# Nanobody variants against a Hyphomicrobiales Tat pathway signal sequence

The target was the Tat (twin-arginine translocation) pathway signal sequence from Hyphomicrobiales.

Target sequence: MTTMINRRNFLSLAAAGAAAGMLGVTGFASISGAAEAGAFDRAAFDSALAAGGPVLIDISASWCSTCKAQGAAVAKLVKEPEYAGYTIFVVDYDTQKDIMREFGAQQRSTLIVFKGGAEAGRIVGDTRMDSIETLLAKGV

Starting nanobody, numbered sequentially along the chain: EVQLVESGGGLVQPGRSLTLSCAASGFSISGYDVGWYRQAPGKQRELVAAIDGGDPYYADSVKGRFTISRDNAKNSIYLQMNSLRPEDTALYYCAALGDGDADDYWGQGTQVTVSS

Predicted structure:
């Protein structure tokens, strides 16, 4: 619902993907290169959903080998043009249990995709490239 | 009724070794990932080492000095701590890290103090 001020409202839309919340950067350059994963932040997440682009929540632990494999697959896929618009938030299993529960996730290695502000799908424990791509496709 | 009980902590000099043990009762650790965490005074609890079914993971600060192991038959988790440093001083907790509907379980902690 941010459509009333097209040109002047360029600040409200391009929050996603900008490192360090560089929404104040003039205009919207596409993120150069692939989408970047960042630590979960509630305000940034809400802004990314409002901006209307695809959002991925990656529930991960630093010790989790399945999580690392999933992250590598996601990193590869978001280099493709159709997925380059993803904003990715990492929820840390060890320190952010409250956020994990907010998403209804009980397990690390959970990937959750949002489209249009609503959850479009999730997978748990699956590291296969085709499964992860099928999930990412639901957000675009 | 589920319990994790740590033992083996104590006061040691820098450069010495300790072995921590963690005995589980009321459940089988074979269905869990396992880990050791530590909390120094005034700091947040941090992960030290974990086993998730692959190669063990270690925090950078302990790599090459600490070794985590598990013995599912004895329902026990171990942490071998070599070349101890004063900065390893902390309360050490073992954890059985849940999957799906299971919550994580934590022990009460065992104190390790490294001081000359």
């Amino acid at each position: 619902m941010t459509t009333m001020i097209n040109r002047r409202n360029f600040l409200s839309l391009a929050a996603a993907g900008a490192a360090a919340g560089m929404l104040g950067v003039t205009g919207f350059a596409s993120i150069s290169g692939a989408a970047e994963a960042g630590a979960f932040d509630r305000a940034a997440f809400d802004s990314a959903l409002a901006a209307g682009g695809p959002v991925l929540i990656d529930i991960s632990a630093s010790w989790c080998s399945t999580c690392k494999a999933q992250g590598a697959a996601v990193a590869k896929l978001v280099k493709e043009p159709e997925y380059a618009g993803y904003t990715i938030f990492v929820v840390d299993y060890d320190t952010q249990k409250d956020i994990m529960r907010e998403f209804g996730a009980q397990q690390r290695s959970t990937l959750i995709v949002f489209k249009g502000g609503a959850e479009a799908g999730r997978i748990v424990g699956d590291t296969r490239m085709d499964s992860i791509e099928t999930l990412l496709a639901k957000g675009v | 009724e589920v319990q994790l009980v740590e033992s083996g902590g104590g006061l040691v000099q820098p450069g010495r070794s300790l072995t921590l043990s963690c005995a589980a009762s009321g459940f089988s650790i074979s269905g869990y990932d396992v880990g050791w965490y530590r909390q120094a005074p005034g700091k947040q609890r941090e992960l030290v080492a974990a086993i998730d079914g692959g190669d063990p993971y270690y925090a950078d600060s302990v790599k090459g000095r600490f070794t985590i192991s598990r013995d599912n038959a004895k329902n026990s988790i171990y942490l071998q701590m070599n070349s101890l440093r004063p900065e390893d001083t902390a309360l050490y907790y073992c954890a059985a890290l849940g999957d799906g509907d299971a919550d994580d379980y934590w022990g009460q902690g065992t104190q390790v103090t490294v001081s000359s």

Every structure and outcome described here was computed, and none was measured in an experiment.

## Round 1: Leu97Lys and Asp104Asn

Leu97Lys and Asp104Asn in the binder were predicted to loosen binding relative to the starting nanobody, which remained the working design. In CDR3, Leu97 had rested against target Trp63, while Asp104 had formed a hydrogen bond to target Tyr93 and a salt bridge to target Lys97. The variant could not be placed reliably. A new charge beside the tryptophan or the loss of the ion pair could have been responsible.

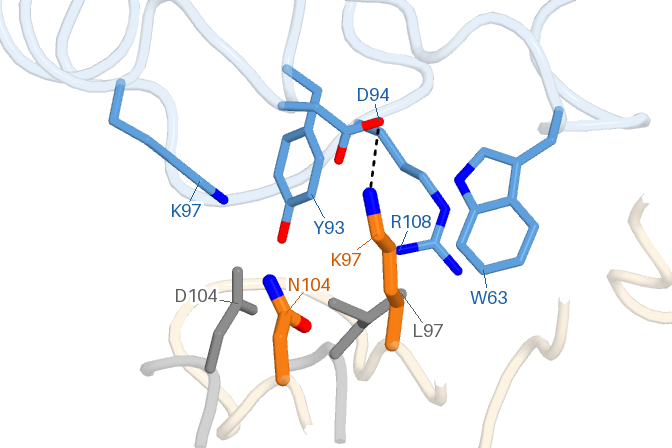
Binder Leu97Lys and Asp104Asn near target Trp63, Tyr93 and Lys97, with old side chains gray, new ones orange and target residues blue. Throughout, dashed lines are the polar contacts of just the one model drawn; the text follows the consensus of the predictions, so the two can differ.

## Round 2: Gly100Leu and Asp101Tyr

Gly100Leu with Asp101Tyr was flagged in the prediction as probably looser than the working design, and was dropped. The original CDR3 residues had only grazed the target, Gly100 at Gln106 and Gln107, and Asp101 at Gln106. No dependable pose emerged for the variant. With so little contact to lose, added bulk or an altered loop shape seemed the likelier cause.

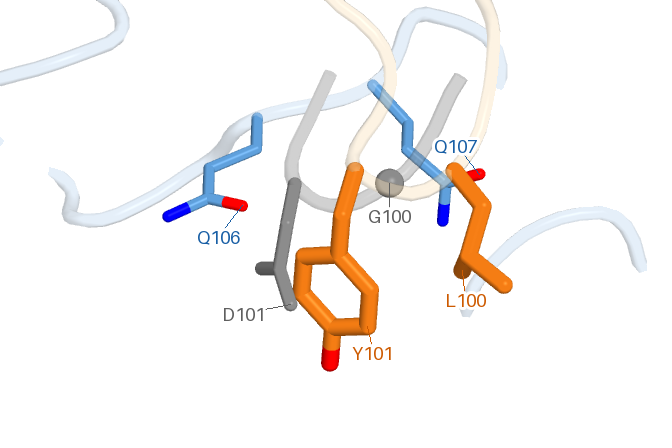
Binder Gly100Leu and Asp101Tyr beside target Gln106 and Gln107.

## Round 3: Leu97Gln and Asp104Tyr

Leu97Gln and Asp104Tyr made what was likely a poorer binder than the working design, by prediction, and were not kept. Glutamine put a polar amide in place of the leucine that had met target Trp63, and tyrosine removed the carboxylate that had engaged target Tyr93 and Lys97. The new contacts were uncertain, and either mutation might have carried the penalty.

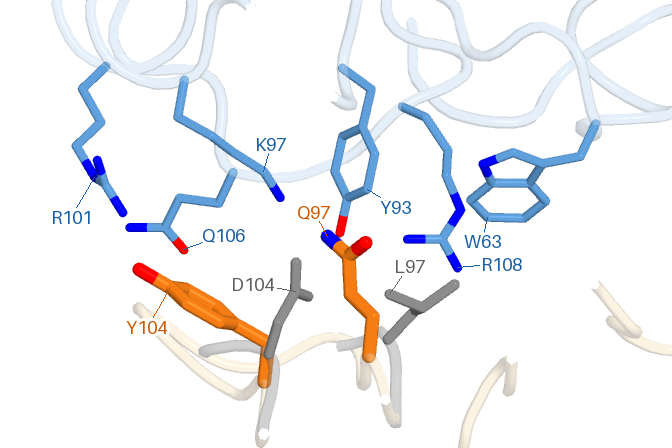
Binder Leu97Gln and Asp104Tyr laid onto the earlier design's pose, near target Trp63, Tyr93 and Lys97.

## Round 4: Gly98Ala

Gly98Ala in CDR3, compared with the working design, gave about equivalent predicted binding, so glycine stayed. Gly98 had made a backbone hydrogen bond to target Arg108. Alanine could in principle do the same, but its pose was too uncertain to tell.

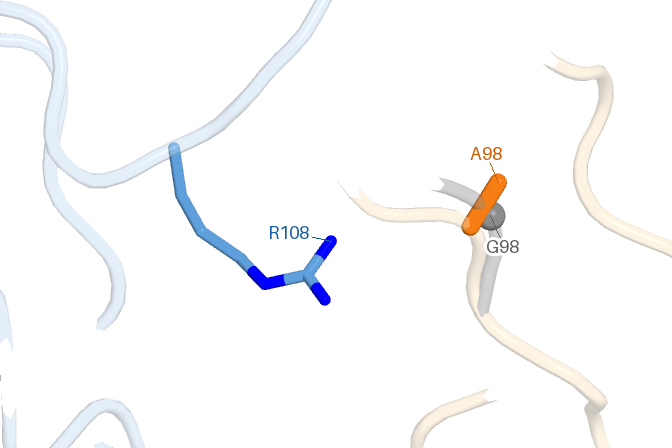
Binder Gly98Ala laid onto the earlier design's pose, beside target Arg108.

## Round 5: Asp99Lys

The prediction flagged Asp99Lys as probably tighter than the working design, and it was carried forward. Asp99 in CDR3 had lain against target Gln107, whereas lysine only brushed target Gln107 and Arg108, so the contacts did not explain the gain. Perhaps a short, charged side chain simply suited this spot poorly.

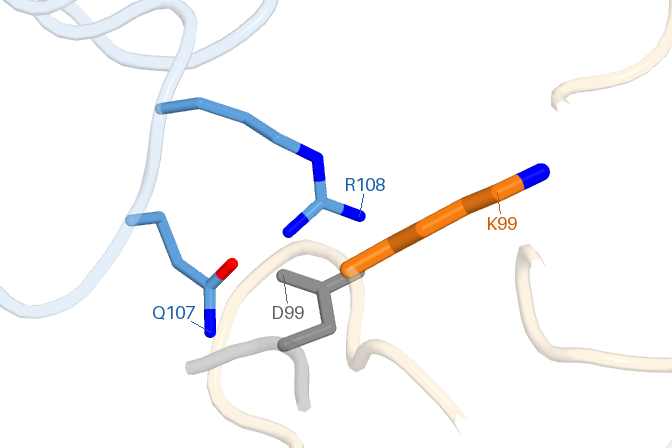
Binder Asp99Lys with target Gln107 and Arg108.

## Round 6: Asp52Ser

Asp52Ser in CDR2 yielded a likely better binder than the working design, as modelled, and was adopted. Aspartate had leaned on target Trp63 and hydrogen-bonded to both the backbone and side chain of target Ser65. Serine preserved all of this and also met target Cys64, although binder Tyr57 lost contact with target Ser62. A small, neutral hydroxyl may have supplied the same bonds without the cost of partly burying a charge.

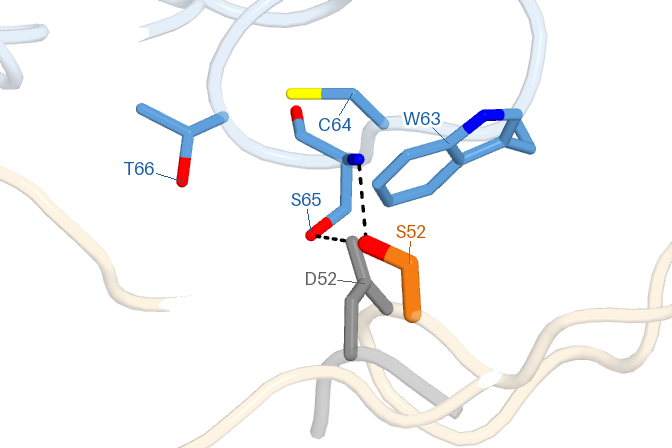
Binder Asp52Ser with target Trp63, Cys64, Ser65 and Thr66.

## Round 7: Asp104Thr

Asp104Thr, set against the working design, produced much the same computed binding and was not retained. By then, binder Asp104 was hydrogen-bonding to target Tyr93 and Gln107, whereas threonine merely skimmed Tyr93. The backbones of binder Gly98 and Gly100 gained hydrogen bonds to target Gln107, which may have compensated. The carboxylate appeared dispensable, at least in this background.

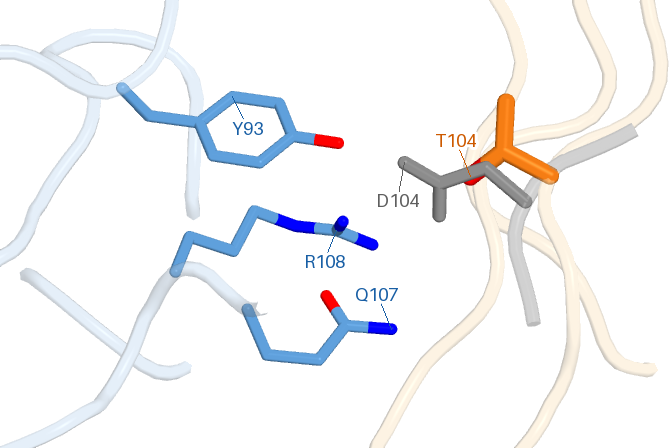
Binder Asp104Thr with target Tyr93, Gln107 and Arg108.

## Round 8: Ala102Arg and Asp103Pro

Ala102Arg with Asp103Pro came out of the prediction as probably far looser than the working design, and the pair was discarded. In CDR3, Ala102 had hydrogen-bonded through its backbone to target Gln107, which Asp103 scarcely reached. The variant had no trustworthy pose. Proline restricts the backbone and lacks an amide hydrogen, so it may have distorted the loop, but it was not tested alone.

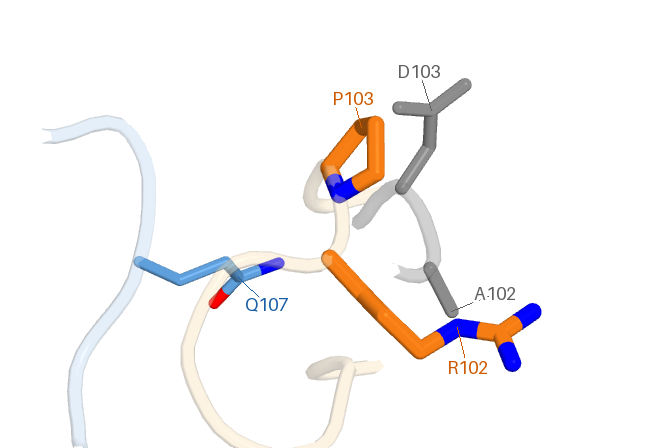
Binder Ala102Arg and Asp103Pro laid onto the earlier design's pose, beside target Gln107.

## Round 9: Ser52Thr

Ser52Thr was expected to make a far poorer binder than the working design, which kept its serine. That serine had fitted against target Trp63 and Cys64 while hydrogen-bonding to target Ser65. Threonine also offers a hydroxyl, so its extra methyl group may have crowded the site, though the complex was too uncertain to show this.

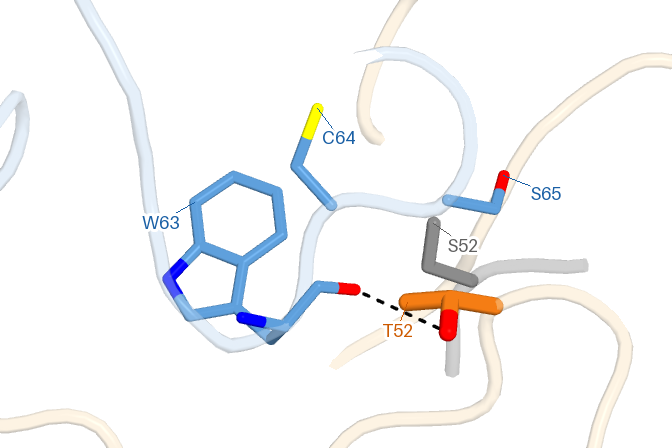
Binder Ser52Thr with target Trp63, Cys64 and Ser65.

## Round 10: Lys99Leu and Ala102Arg

Lys99Leu and Ala102Arg, compared with the working design, produced tighter predicted binding, and both were carried forward. Where Lys99 had only grazed target Arg108, leucine nestled among target Thr66, Gln107, Arg108, Ser109 and Gly125. Arg102 kept the backbone hydrogen bond that alanine had made to target Gln107. Binder Gly100 gained a backbone bond to that glutamine too, and binder Tyr57 returned to target Ser62.

Even polar residues present carbon surfaces that a leucine can cover, which made the new packing a plausible explanation, although neither mutation was isolated. Arg102 was evidently tolerable here, adding to the suspicion of proline in round 8.

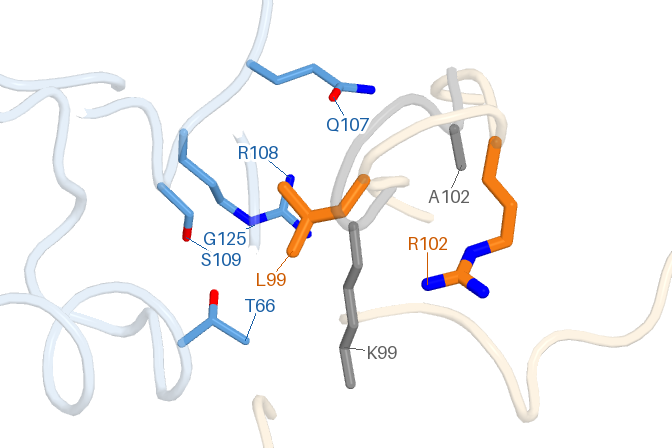
Binder Lys99Leu and Ala102Arg with target Thr66, Gln107, Arg108, Ser109 and Gly125.

## Round 11: Leu99Ile

Leu99Ile was flagged as probably indistinguishable from the working design in predicted binding, and leucine stayed. Isoleucine still met target Thr66, Arg108 and Ser109, but traded Gln107 and Gly125 for Val124. Binder Ser52 added a backbone hydrogen bond to target Ser65, while binder Tyr57 left target Ser62. The patch seemed to accept either branched aliphatic shape.

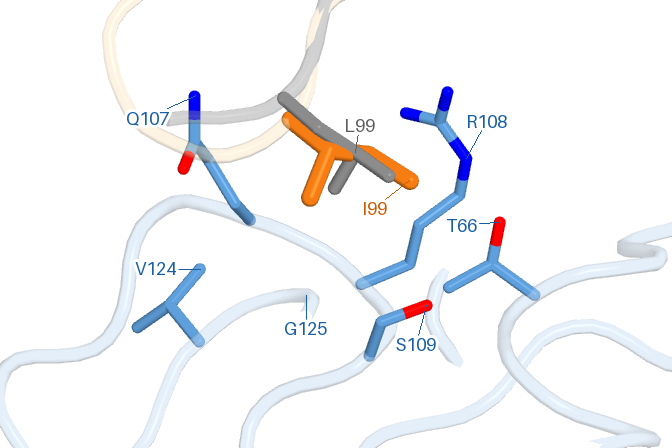
Binder Leu99Ile with target Thr66, Gln107, Arg108, Ser109, Val124 and Gly125.

## Round 12: Ser52Tyr

Ser52Tyr was modelled as likely a much poorer binder than the working design and was rejected. Tyrosine lay against target Ser65 but lost serine's hydrogen bonds to it, along with the packing against target Trp63 and Cys64. Binder Tyr37 and Tyr57 also lost their packing against target Asp94 and Ser62, respectively. The ring was presumably too large and disturbed the surrounding interface.

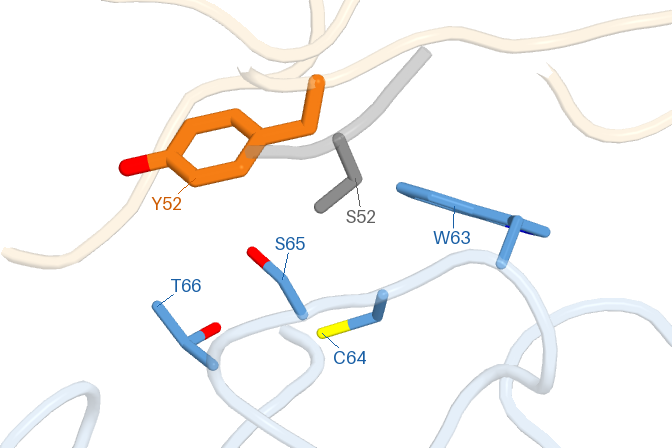
Binder Ser52Tyr with target Trp63, Cys64, Ser65 and Thr66.

## Round 13: Ser52Thr alongside Leu99 and Arg102

Ser52Thr, compared with the updated working design, again gave far looser predicted binding and was dropped. This time the contacts could be read. Threonine stayed against target Trp63 but lost Cys64 and the hydrogen bonds to Ser65, and binder Leu99 slipped off target Ser109. Branching at the beta carbon probably kept the hydroxyl from sitting where serine's had.

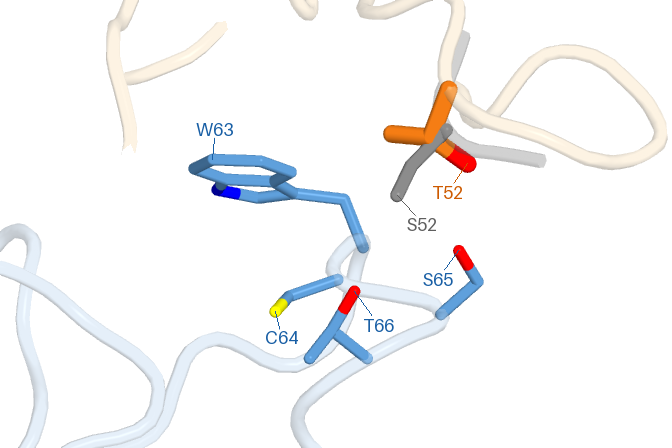
Binder Ser52Thr with target Trp63, Cys64, Ser65 and Thr66.

## Round 14: Gly100Thr

The prediction marked Gly100Thr as probably far looser than the working design, so glycine remained. Its backbone had hydrogen-bonded to target Gln107, and the variant could not be positioned with confidence. Glycine adopts backbone angles that other residues resist, and a need for these would also fit the result with leucine in round 2.

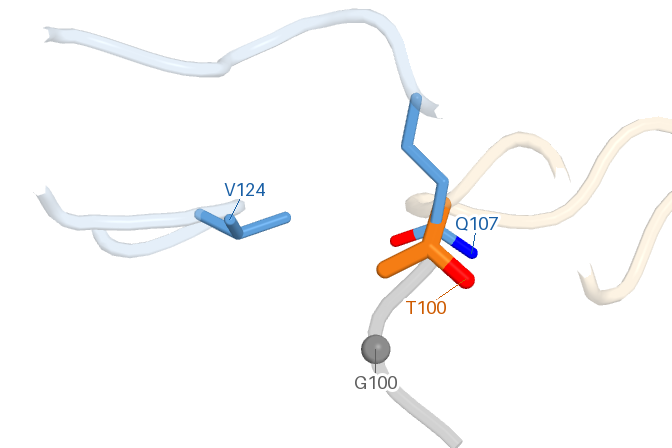
Binder Gly100Thr laid onto the earlier design's pose, near target Gln107 and Val124.

## Round 15: Asp33Trp

Asp33Trp in CDR1 made, by prediction, a far poorer binder than the working design and was set aside. Asp33 had sat against target Trp63 and Arg108, forming a salt bridge with the arginine. No reliable arrangement was found for the variant. Tryptophan both removed the charge and added considerable bulk, and either could have accounted for the loss.

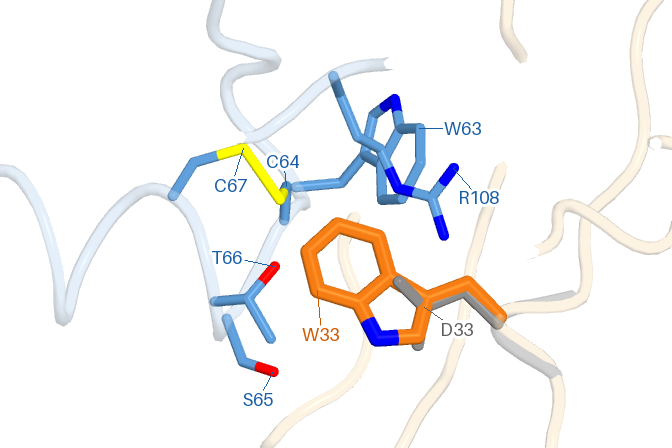
Binder Asp33Trp laid onto the earlier design's pose, near target Trp63 through Cys67 and Arg108.

## Round 16: Leu97Tyr and Leu99Lys

Leu97Tyr and Leu99Lys, relative to the working design, produced much looser computed binding, and neither was kept. Binder Leu97 had contacted target Trp63 and made a backbone hydrogen bond to target Arg108, while Leu99 had covered the patch around target Thr66 and Ser109. The variant's contacts were unresolved. Tyrosine may have crowded the tryptophan and lysine may have surrendered the aliphatic packing, but their shares could not be separated.

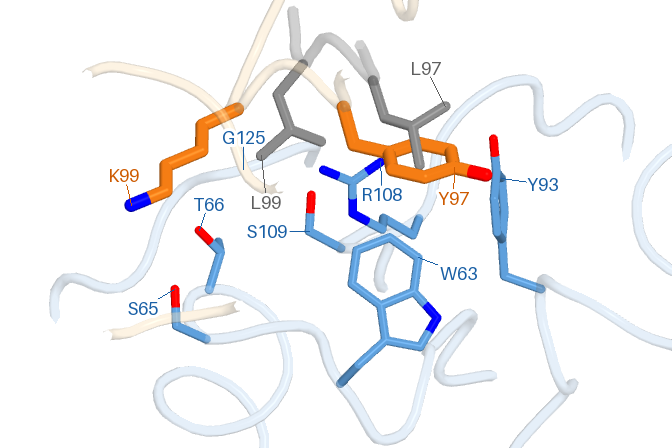
Binder Leu97Tyr and Leu99Lys with target Trp63, Thr66, Arg108, Ser109 and Gly125.

## The final design

The best design overall came from round 10 and differed from the start by Asp52Ser, Asp99Leu and Ala102Arg. It was predicted to bind far better than the starting nanobody, with a confidently modelled interface.

Final sequence: EVQLVESGGGLVQPGRSLTLSCAASGFSISGYDVGWYRQAPGKQRELVAAISGGDPYYADSVKGRFTISRDNAKNSIYLQMNSLRPEDTALYYCAALGLGDRDDYWGQGTQVTVSS

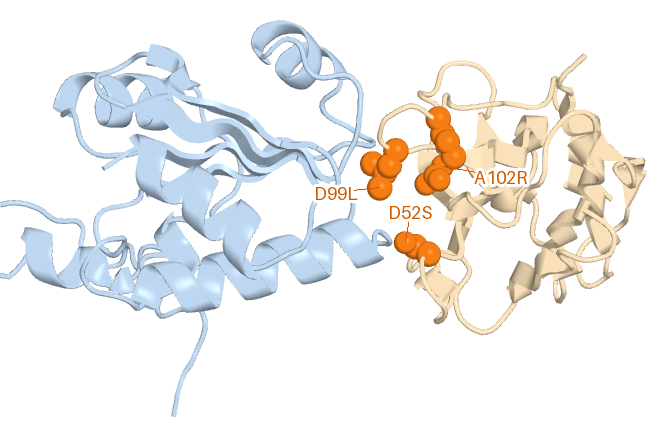
The whole final complex, with the target pale blue, the binder pale orange and the side chains that differ from the start as orange spheres.

## What this target wanted from a binder

The predictions favored a binder that surrounded target Trp63, here with Asp33, Leu47, Ala50, Ser52, Tyr57 and Leu97. Binder Asp33 also supplied a negative partner for target Arg108, and framework Tyr37 hydrogen-bonded to target Asp94. Binder positions 37, 47, 50 and 57 were never varied, so their preferences remained unknown.

The clearest preference was for a small, unbranched serine at binder position 52, bonded to target Ser65. In CDR3, the predictions favored leucine or isoleucine at 99 and glycine at 100, with the backbones of 97, 98, 100 and 102 holding target Gln107 and Arg108. Alanine at 98 and threonine at 104 were tolerated without benefit.

The predictions argued against threonine or tyrosine at binder position 52, tryptophan at 33 and threonine at 100. Replacing Leu97 with a polar, charged or aromatic residue, or putting proline at 103, also looked unfavorable, though that evidence came only from paired mutations.